# Variants of a minibinder against a DUF427 domain-containing protein

Target, a DUF427 domain-containing protein: MTSTQGHQGHTGQTGHTGHRITVEPGTEHVRVVHDGQVLAESRRPIVLRETGCPVRYYLPPEDVRTDLLTASDTRTHCPFKGDASYWSLPDAADLVWAYPDPKPEVAPIKDRFCFYETETVTG

Starting binder, 76 residues: MNYEKIIEIIAVLRKILTTEKQLKILFKIMEKLLKRMKKEGAEKEDILELKALMDESRRDLTAAKRREERERRRRQ

Predicted starting complex, target first:
Amino acid sequence: MTSTQGHQGHTGQTGHTGHRITVEPGTEHVRVVHDGQVLAESRRPIVLRETGCPVRYYLPPEDVRTDLLTASDTRTHCPFKGDASYWSLPDAADLVWAYPDPKPEVAPIKDRFCFYETETVTG
Amino acid sequence: MNYEKIIEIIAVLRKILTTEKQLKILFKIMEKLLKRMKKEGAEKEDILELKALMDESRRDLTAAKRREERERRRRQ
């Protein structure tokens, strides 16, 4: 019997030789601002690092202004992360995505939102 | 074998190319490459790697479109 918690939050490393993905809890204070509007702010990102990609911050849904977002019909697939769903603002199509059922190797990002532009707040 | 190096070049080009036009061209190249790799029986790992790069390239393209739309609005 396999573990019943294969898609629950954990930190880990996935991938083949040459393609690496790591997901780790971060302590960064991150904020997403779009045209002056704060769309998300969190101190609990999951930090995803992937070969060939910028650092991505996956934010808990409770830290995101989901009331401002509209679900999109756009879907994409990554063989290493799973199927992504997207959300939009009226003036910014598909600016945020999430993996509702991610591959086990990246389970900690489940249902967390990732935005194109995320700033680190320093003090 | 040969595909691994081509995929590395594509990964570098993703980091360098920033415009919508450039990224559309790169994506078309990746589509053609994927078809060729499947027809020629390329290694499964190389096919998966290219598919992952293509997924990320869609995000690069969306970001470029958004950047260029903002620049157009700012000039008007």

The binder meets the target mainly through helix 3. The early part of this helix lies against target loop residues P79 and F80, the middle crosses a strand surface bearing T76, Y86 and W97, and the later part reaches A92, Y116 and E117. Helix 1 adds a contact at target G52. All structures and binding outcomes here are computed predictions, not measurements.

The baseline is the best design so far, beginning with the starting binder.

## Trial 1: R58Y

R58Y is predicted to be favorable for binding. Midway along helix 3, the arginine rests only on target T76. Tyrosine keeps that contact, extends across target T74, Y86 and D94, and hydrogen-bonds to D94. A broad ring with a polar tip plausibly suits this partly aromatic, partly polar patch. The change is carried forward.

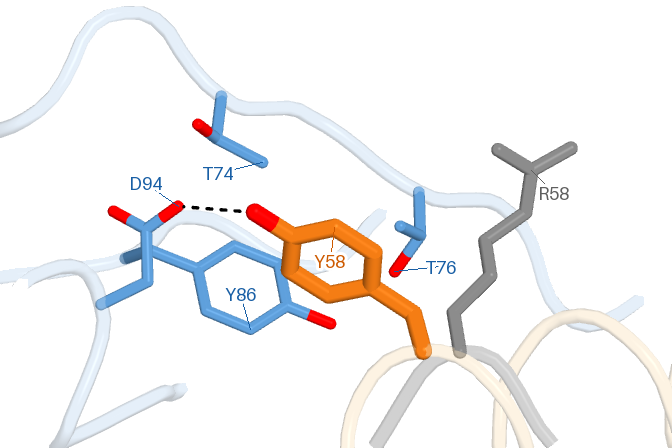
R58Y, with the old side chain in gray, the new one in orange, and target T74, T76, Y86 and D94 in blue. Dashes in these pictures mark polar contacts in a single prediction; the discussion ignores those that don't recur across predictions.

## Trial 2: D55Y

Given D55Y, the model expects greatly diminished binding. The helix 3 aspartate hydrogen-bonds to target T76 and Y99 while lying against H77 and C78. The variant cannot be placed reliably on the target, so its contacts are unknown. The ring may be too large for this polar site. D55 stays.

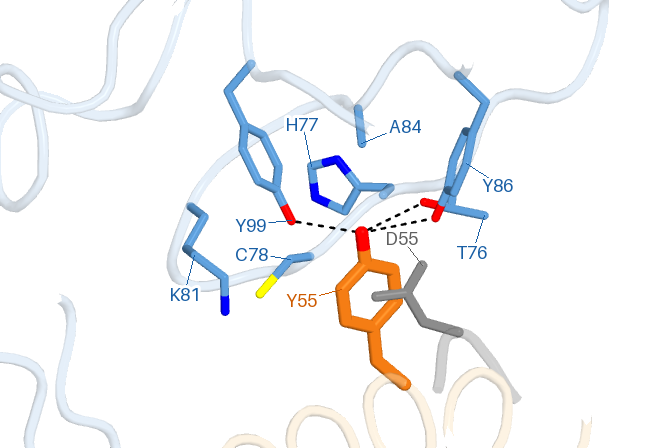
D55Y with target T76, H77, C78 and Y99.

## Trial 3: R59K

For R59K, the computed verdict is stabilizing for binding. Lysine keeps the hydrogen bonds from helix 3 to target Y86 and Y99, along with the packing against W97. Unlike arginine, it neither touches target Y116 nor brings its charge close to target K81. Less repulsion may explain the gain. K59 joins the baseline.

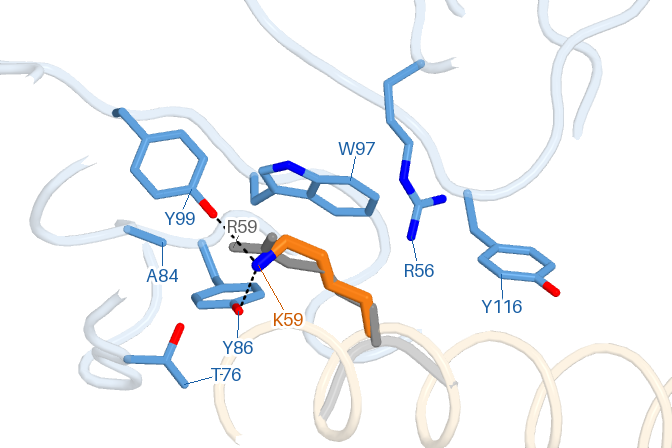
R59K with target Y86, W97, Y99 and Y116.

## Trial 4: R66N

Variant R66N is modelled as affinity-enhancing. Late in helix 3, the arginine hydrogen-bonds to target H34 and forms a salt bridge with D35. Asparagine instead rests on target A92 and hydrogen-bonds to Y116 and the backbone of A93. Binder R74 also replaces R73 as a partner for target D35. A short amide seems to fit these nearby loops better, and N66 is kept.

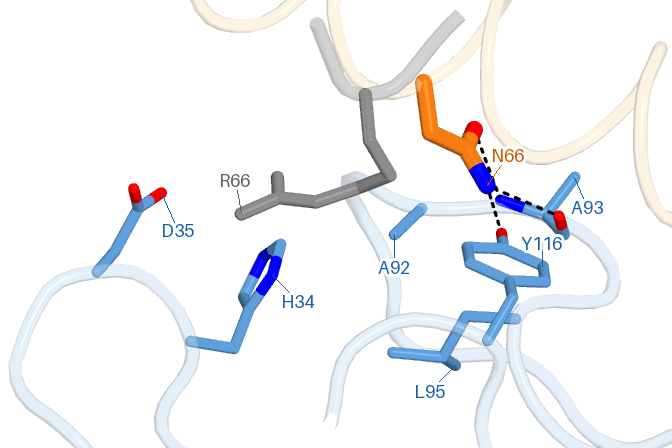
R66N with target H34, D35, A92, A93 and Y116.

## Trial 5: L48I

The L48I variant is predicted to bind about as tightly as the baseline. Early in helix 3, both isomers lie against target P79 and F80, suggesting that this nonpolar patch accepts either branching pattern. L48 stays.

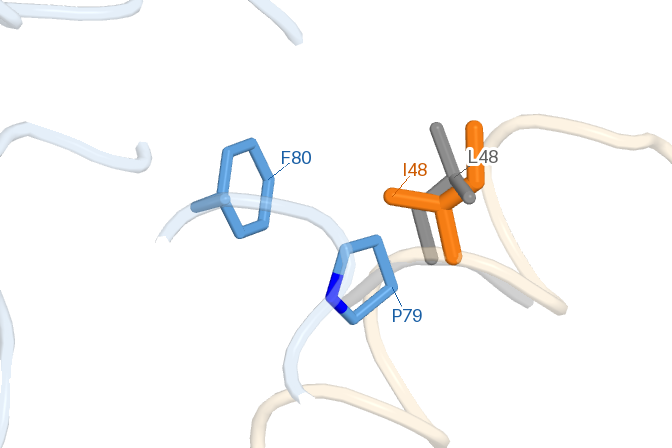
L48I with target P79 and F80.

## Trial 6: E4H

With E4H, predicted binding stays put. The helix 1 glutamate only grazes target T17, whereas histidine contacts H16 and T17 and hydrogen-bonds to H16. These added loop contacts bring no evident benefit, and the change is not adopted.

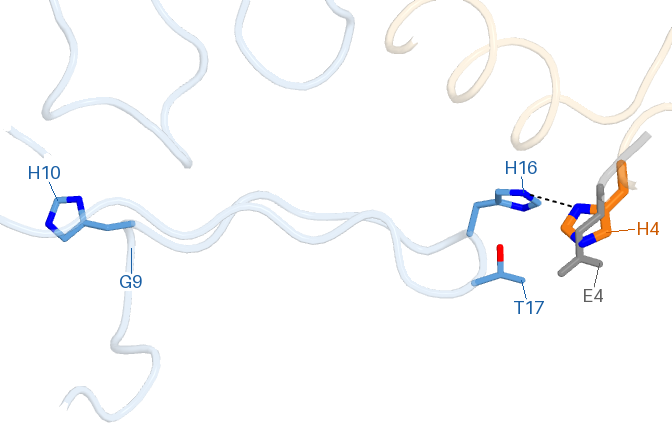
E4H with target H16 and T17.

## Trial 7: A52N

A52N is predicted to be strongly unfavorable for binding. The helix 3 alanine sits against target F80, and asparagine touches both P79 and F80. The contacts alone do not explain the loss, though a larger, polar group may crowd this nonpolar loop or shed water without gaining a hydrogen bond. A52 stays.

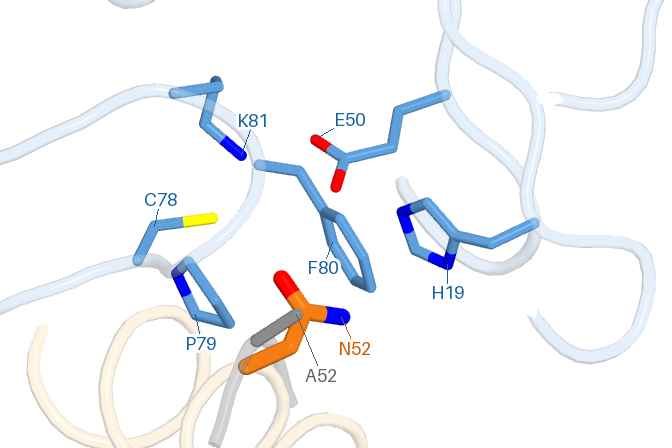
A52N with target P79 and F80.

## Trial 8: L48Q

Given L48Q, the model expects essentially unaltered binding. Glutamine keeps the contact with target P79 but loses F80, and the salt bridge from binder R74 to target D35 also disappears. Position 48 apparently need not be strictly hydrophobic. The baseline is unchanged.

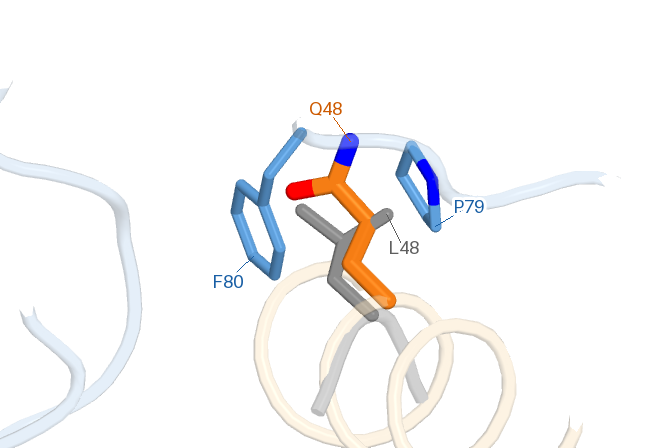
L48Q with target P79 and F80.

## Trial 9: R74Y

For R74Y, the computed verdict is neutral. Near the end of helix 3, the arginine pairs with target D35, while tyrosine finds no lasting partner. Binder R70 also loses its salt bridge to target E117. Both pairs seem dispensable, perhaps because water competes for their charges. R74 stays.

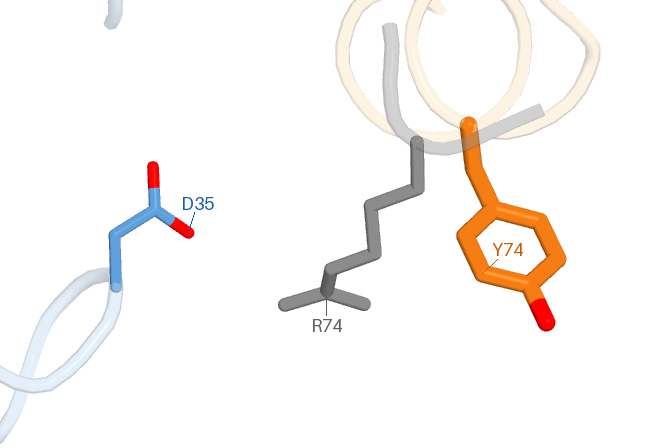
R74Y with target D35.

## Trial 10: K51S

Variant K51S is modelled as affinity-preserving. Serine, like lysine, touches target P79 from helix 3, so a long chain appears unnecessary. Elsewhere, binder R73 gains a salt bridge to target D35, and binder N66 loses its hydrogen bond to target Y116. The change is not kept.

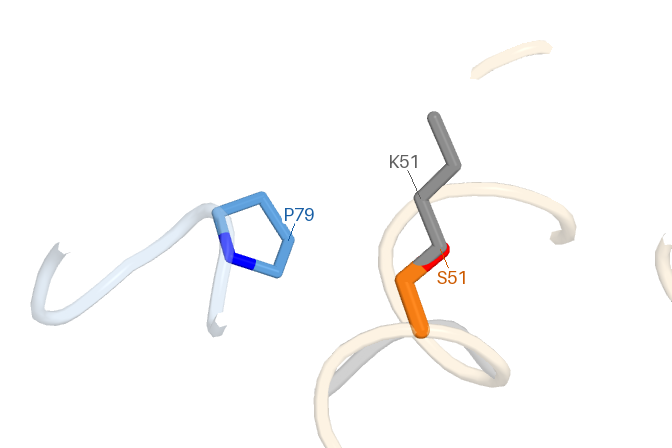
K51S with target P79.

## Trial 11: E69R

The E69R variant is expected to bind about as tightly as the baseline. This helix 3 glutamate has no persistent target contact, and arginine only brushes target D91 and A93. Binder N66 and R70 lose their respective bonds to target Y116 and E117 at no apparent net cost. E69 stays.

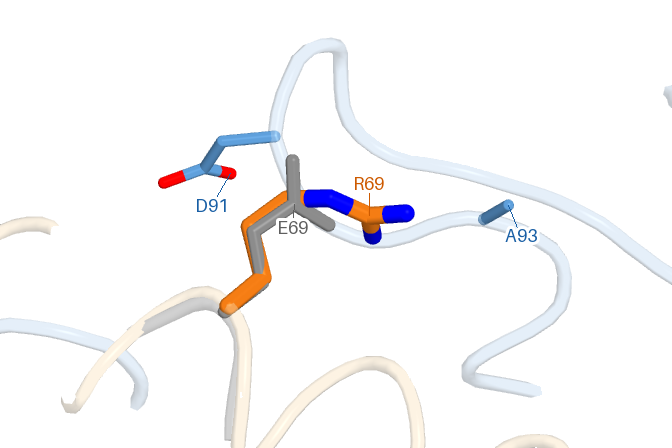
E69R with target D91 and A93.

## Trial 12: E45N

With E45N, computed binding holds steady. Near the start of helix 3, a marginal contact with target H16 gives way to packing against T17. As in trial 6, this stretch of target loop seems to offer little. The baseline stands.

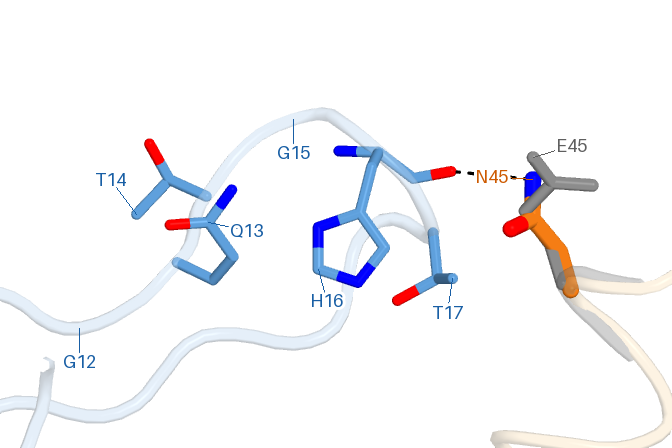
E45N with target H16 and T17.

## Trial 13: D46N

D46N is predicted to be neutral for binding. The helix 3 aspartate skims target H16, and asparagine makes no sustained contact. The charge is probably too peripheral to matter. D46 stays.

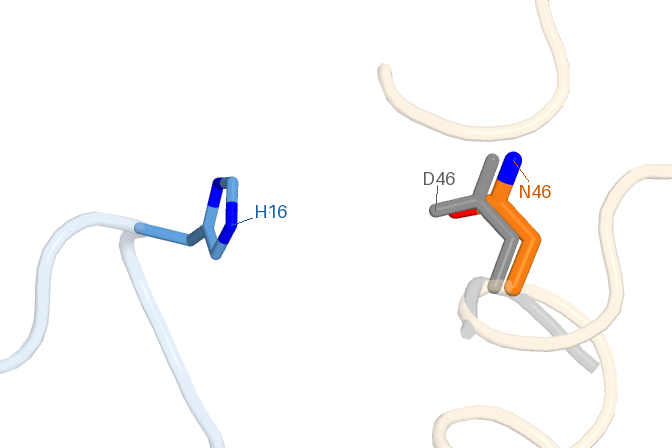
D46N with target H16.

## Trial 14: R14S

Given R14S, the model expects about the same binding. From helix 1, the arginine hydrogen-bonds to the backbone of target G52 but also sits near the positive target R56. Serine has neither interaction, so the lost bond and the relieved repulsion may cancel. R14 is retained.

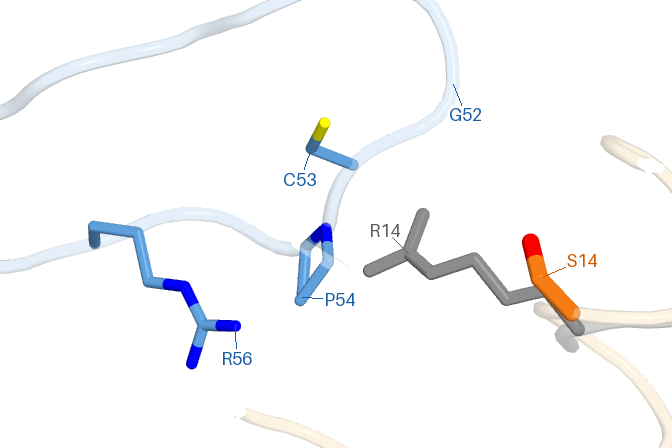
R14S with target G52 and R56.

## Trial 15: K59P

For K59P, the computed verdict is destabilizing for binding. Proline touches target W97 and Y116 but lacks lysine's hydrogen bonds to Y86 and Y99, a likely cause of the decline.

Contacts also shift farther along helix 3. Binder D60 replaces N66 in bonding to target Y116, and binder T62 bonds to the backbone of target D94. Binder R70 switches from target E117 to D35, which binder R74 releases. K59 stays.

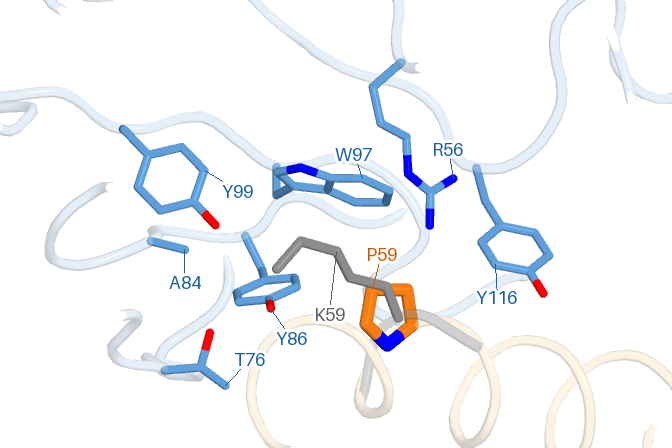
K59P with target Y86, W97, Y99 and Y116.

## Trial 16: K59L

Variant K59L is modelled as sharply affinity-lowering. Leucine lies against target Y86, W97 and Y116, but its side chain cannot hydrogen-bond. Binder D55 also loses its contact with target H77 and its bond to Y99. Binder D60 gains a bond to target Y116, and binder R14 is no longer close to target R56, yet neither shift compensates. Nonpolar packing appears to be a poor substitute for lysine's polar tip. The change is discarded.

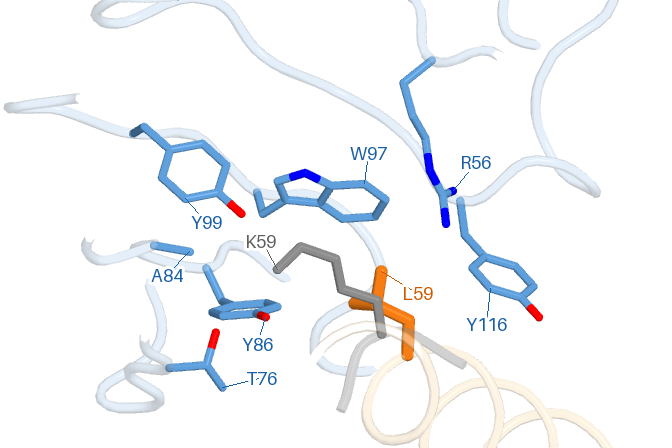
K59L with target Y86, W97, Y99 and Y116.

## Trial 17: R70M

The R70M variant is predicted to bind about as tightly as the baseline. Late in helix 3, methionine gives up the salt bridge to target E117 and scarcely reaches H34 and D35. Binder R74 releases target D35, binder N66 trades its bond to target Y116 for contact with L95, and binder T62 bonds to the backbone of target D94. This end of the interface seems able to rearrange at little cost. R70 stays.

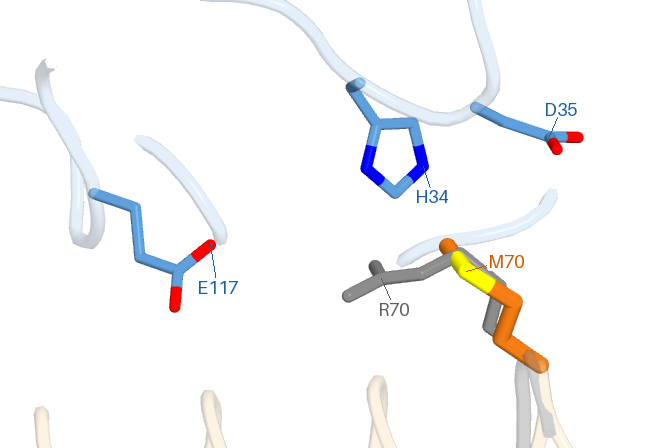
R70M with target H34, D35 and E117.

## Trial 18: K51M

With K51M, predicted binding stays level. Methionine rests on target P79 as lysine does. Together with K51S, this suggests that the charge here contributes little. The baseline is unchanged.

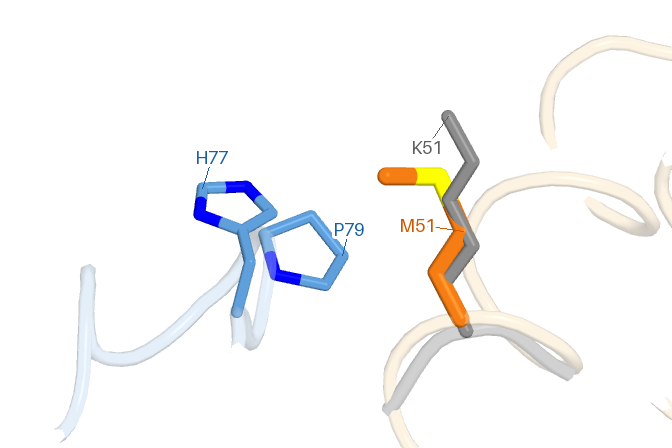
K51M with target H77 and P79.

## Trial 19: K59M

K59M is predicted to be strongly unfavorable for binding. Methionine contacts target Y86, W97 and Y116 without the hydrogen bonds to Y86 and Y99. Binder D60 again replaces N66 at target Y116, while binder K15 and R70 lose their respective contacts with target G52 and E117.

Methionine resembles lysine in length and flexibility, so the missing amino group is the likely cause, consistent with the leucine and proline results. The contacts do not clearly explain why proline costs less. K59 stays.

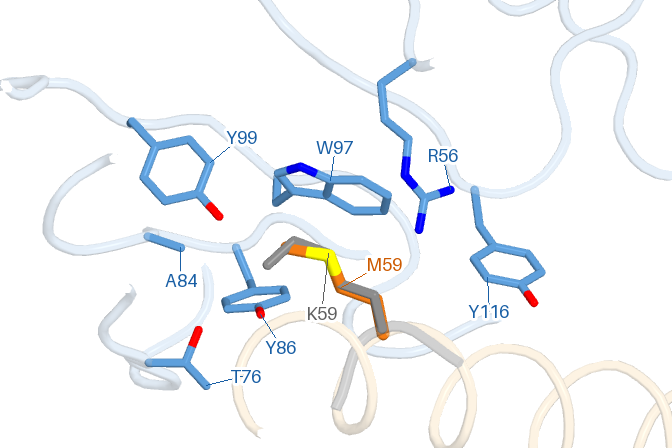
K59M with target Y86, W97, Y99 and Y116.

## Best design

The best design carries R58Y, R59K and R66N. It ranks far above the start in predicted binding, and its interface is modelled with confidence.

Final binder: MNYEKIIEIIAVLRKILTTEKQLKILFKIMEKLLKRMKKEGAEKEDILELKALMDESYKDLTAAKNREERERRRRQ

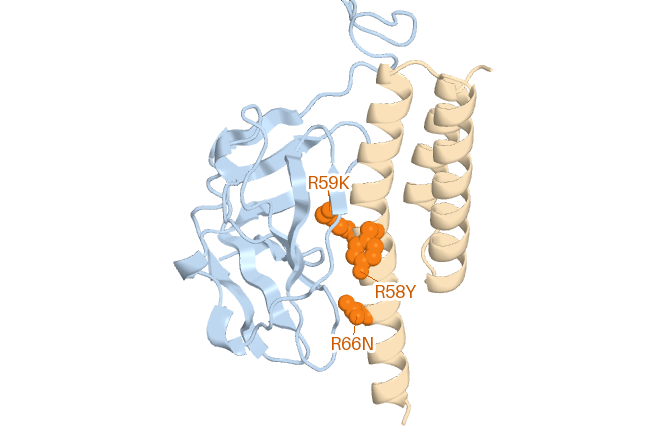
The final complex, with the target in pale blue, the binder in pale orange and the changed side chains Y58, K59 and N66 as orange spheres.

## What this target wants from a binder

The predictions favor an interface carried by the middle of helix 3. Position 59 needs a hydrogen-bond donor that reaches target Y86 and Y99, with lysine preferred over arginine. At 58 they favor tyrosine, which covers target T74, T76 and Y86 and bonds to D94. They also favor a small alanine at 52 against target F80, a short polar aspartate at 55 beside target T76 and Y99, and a compact amide at 66 beside target A92 and A93.

The changes to avoid are nonpolar residues at 59, a bulky ring at 55 and a larger polar side chain at 52. The single changes tried at 4, 14, 45, 46, 48, 51, 69, 70 and 74 leave predicted binding about the same, so these positions appear to offer more freedom than the central ones.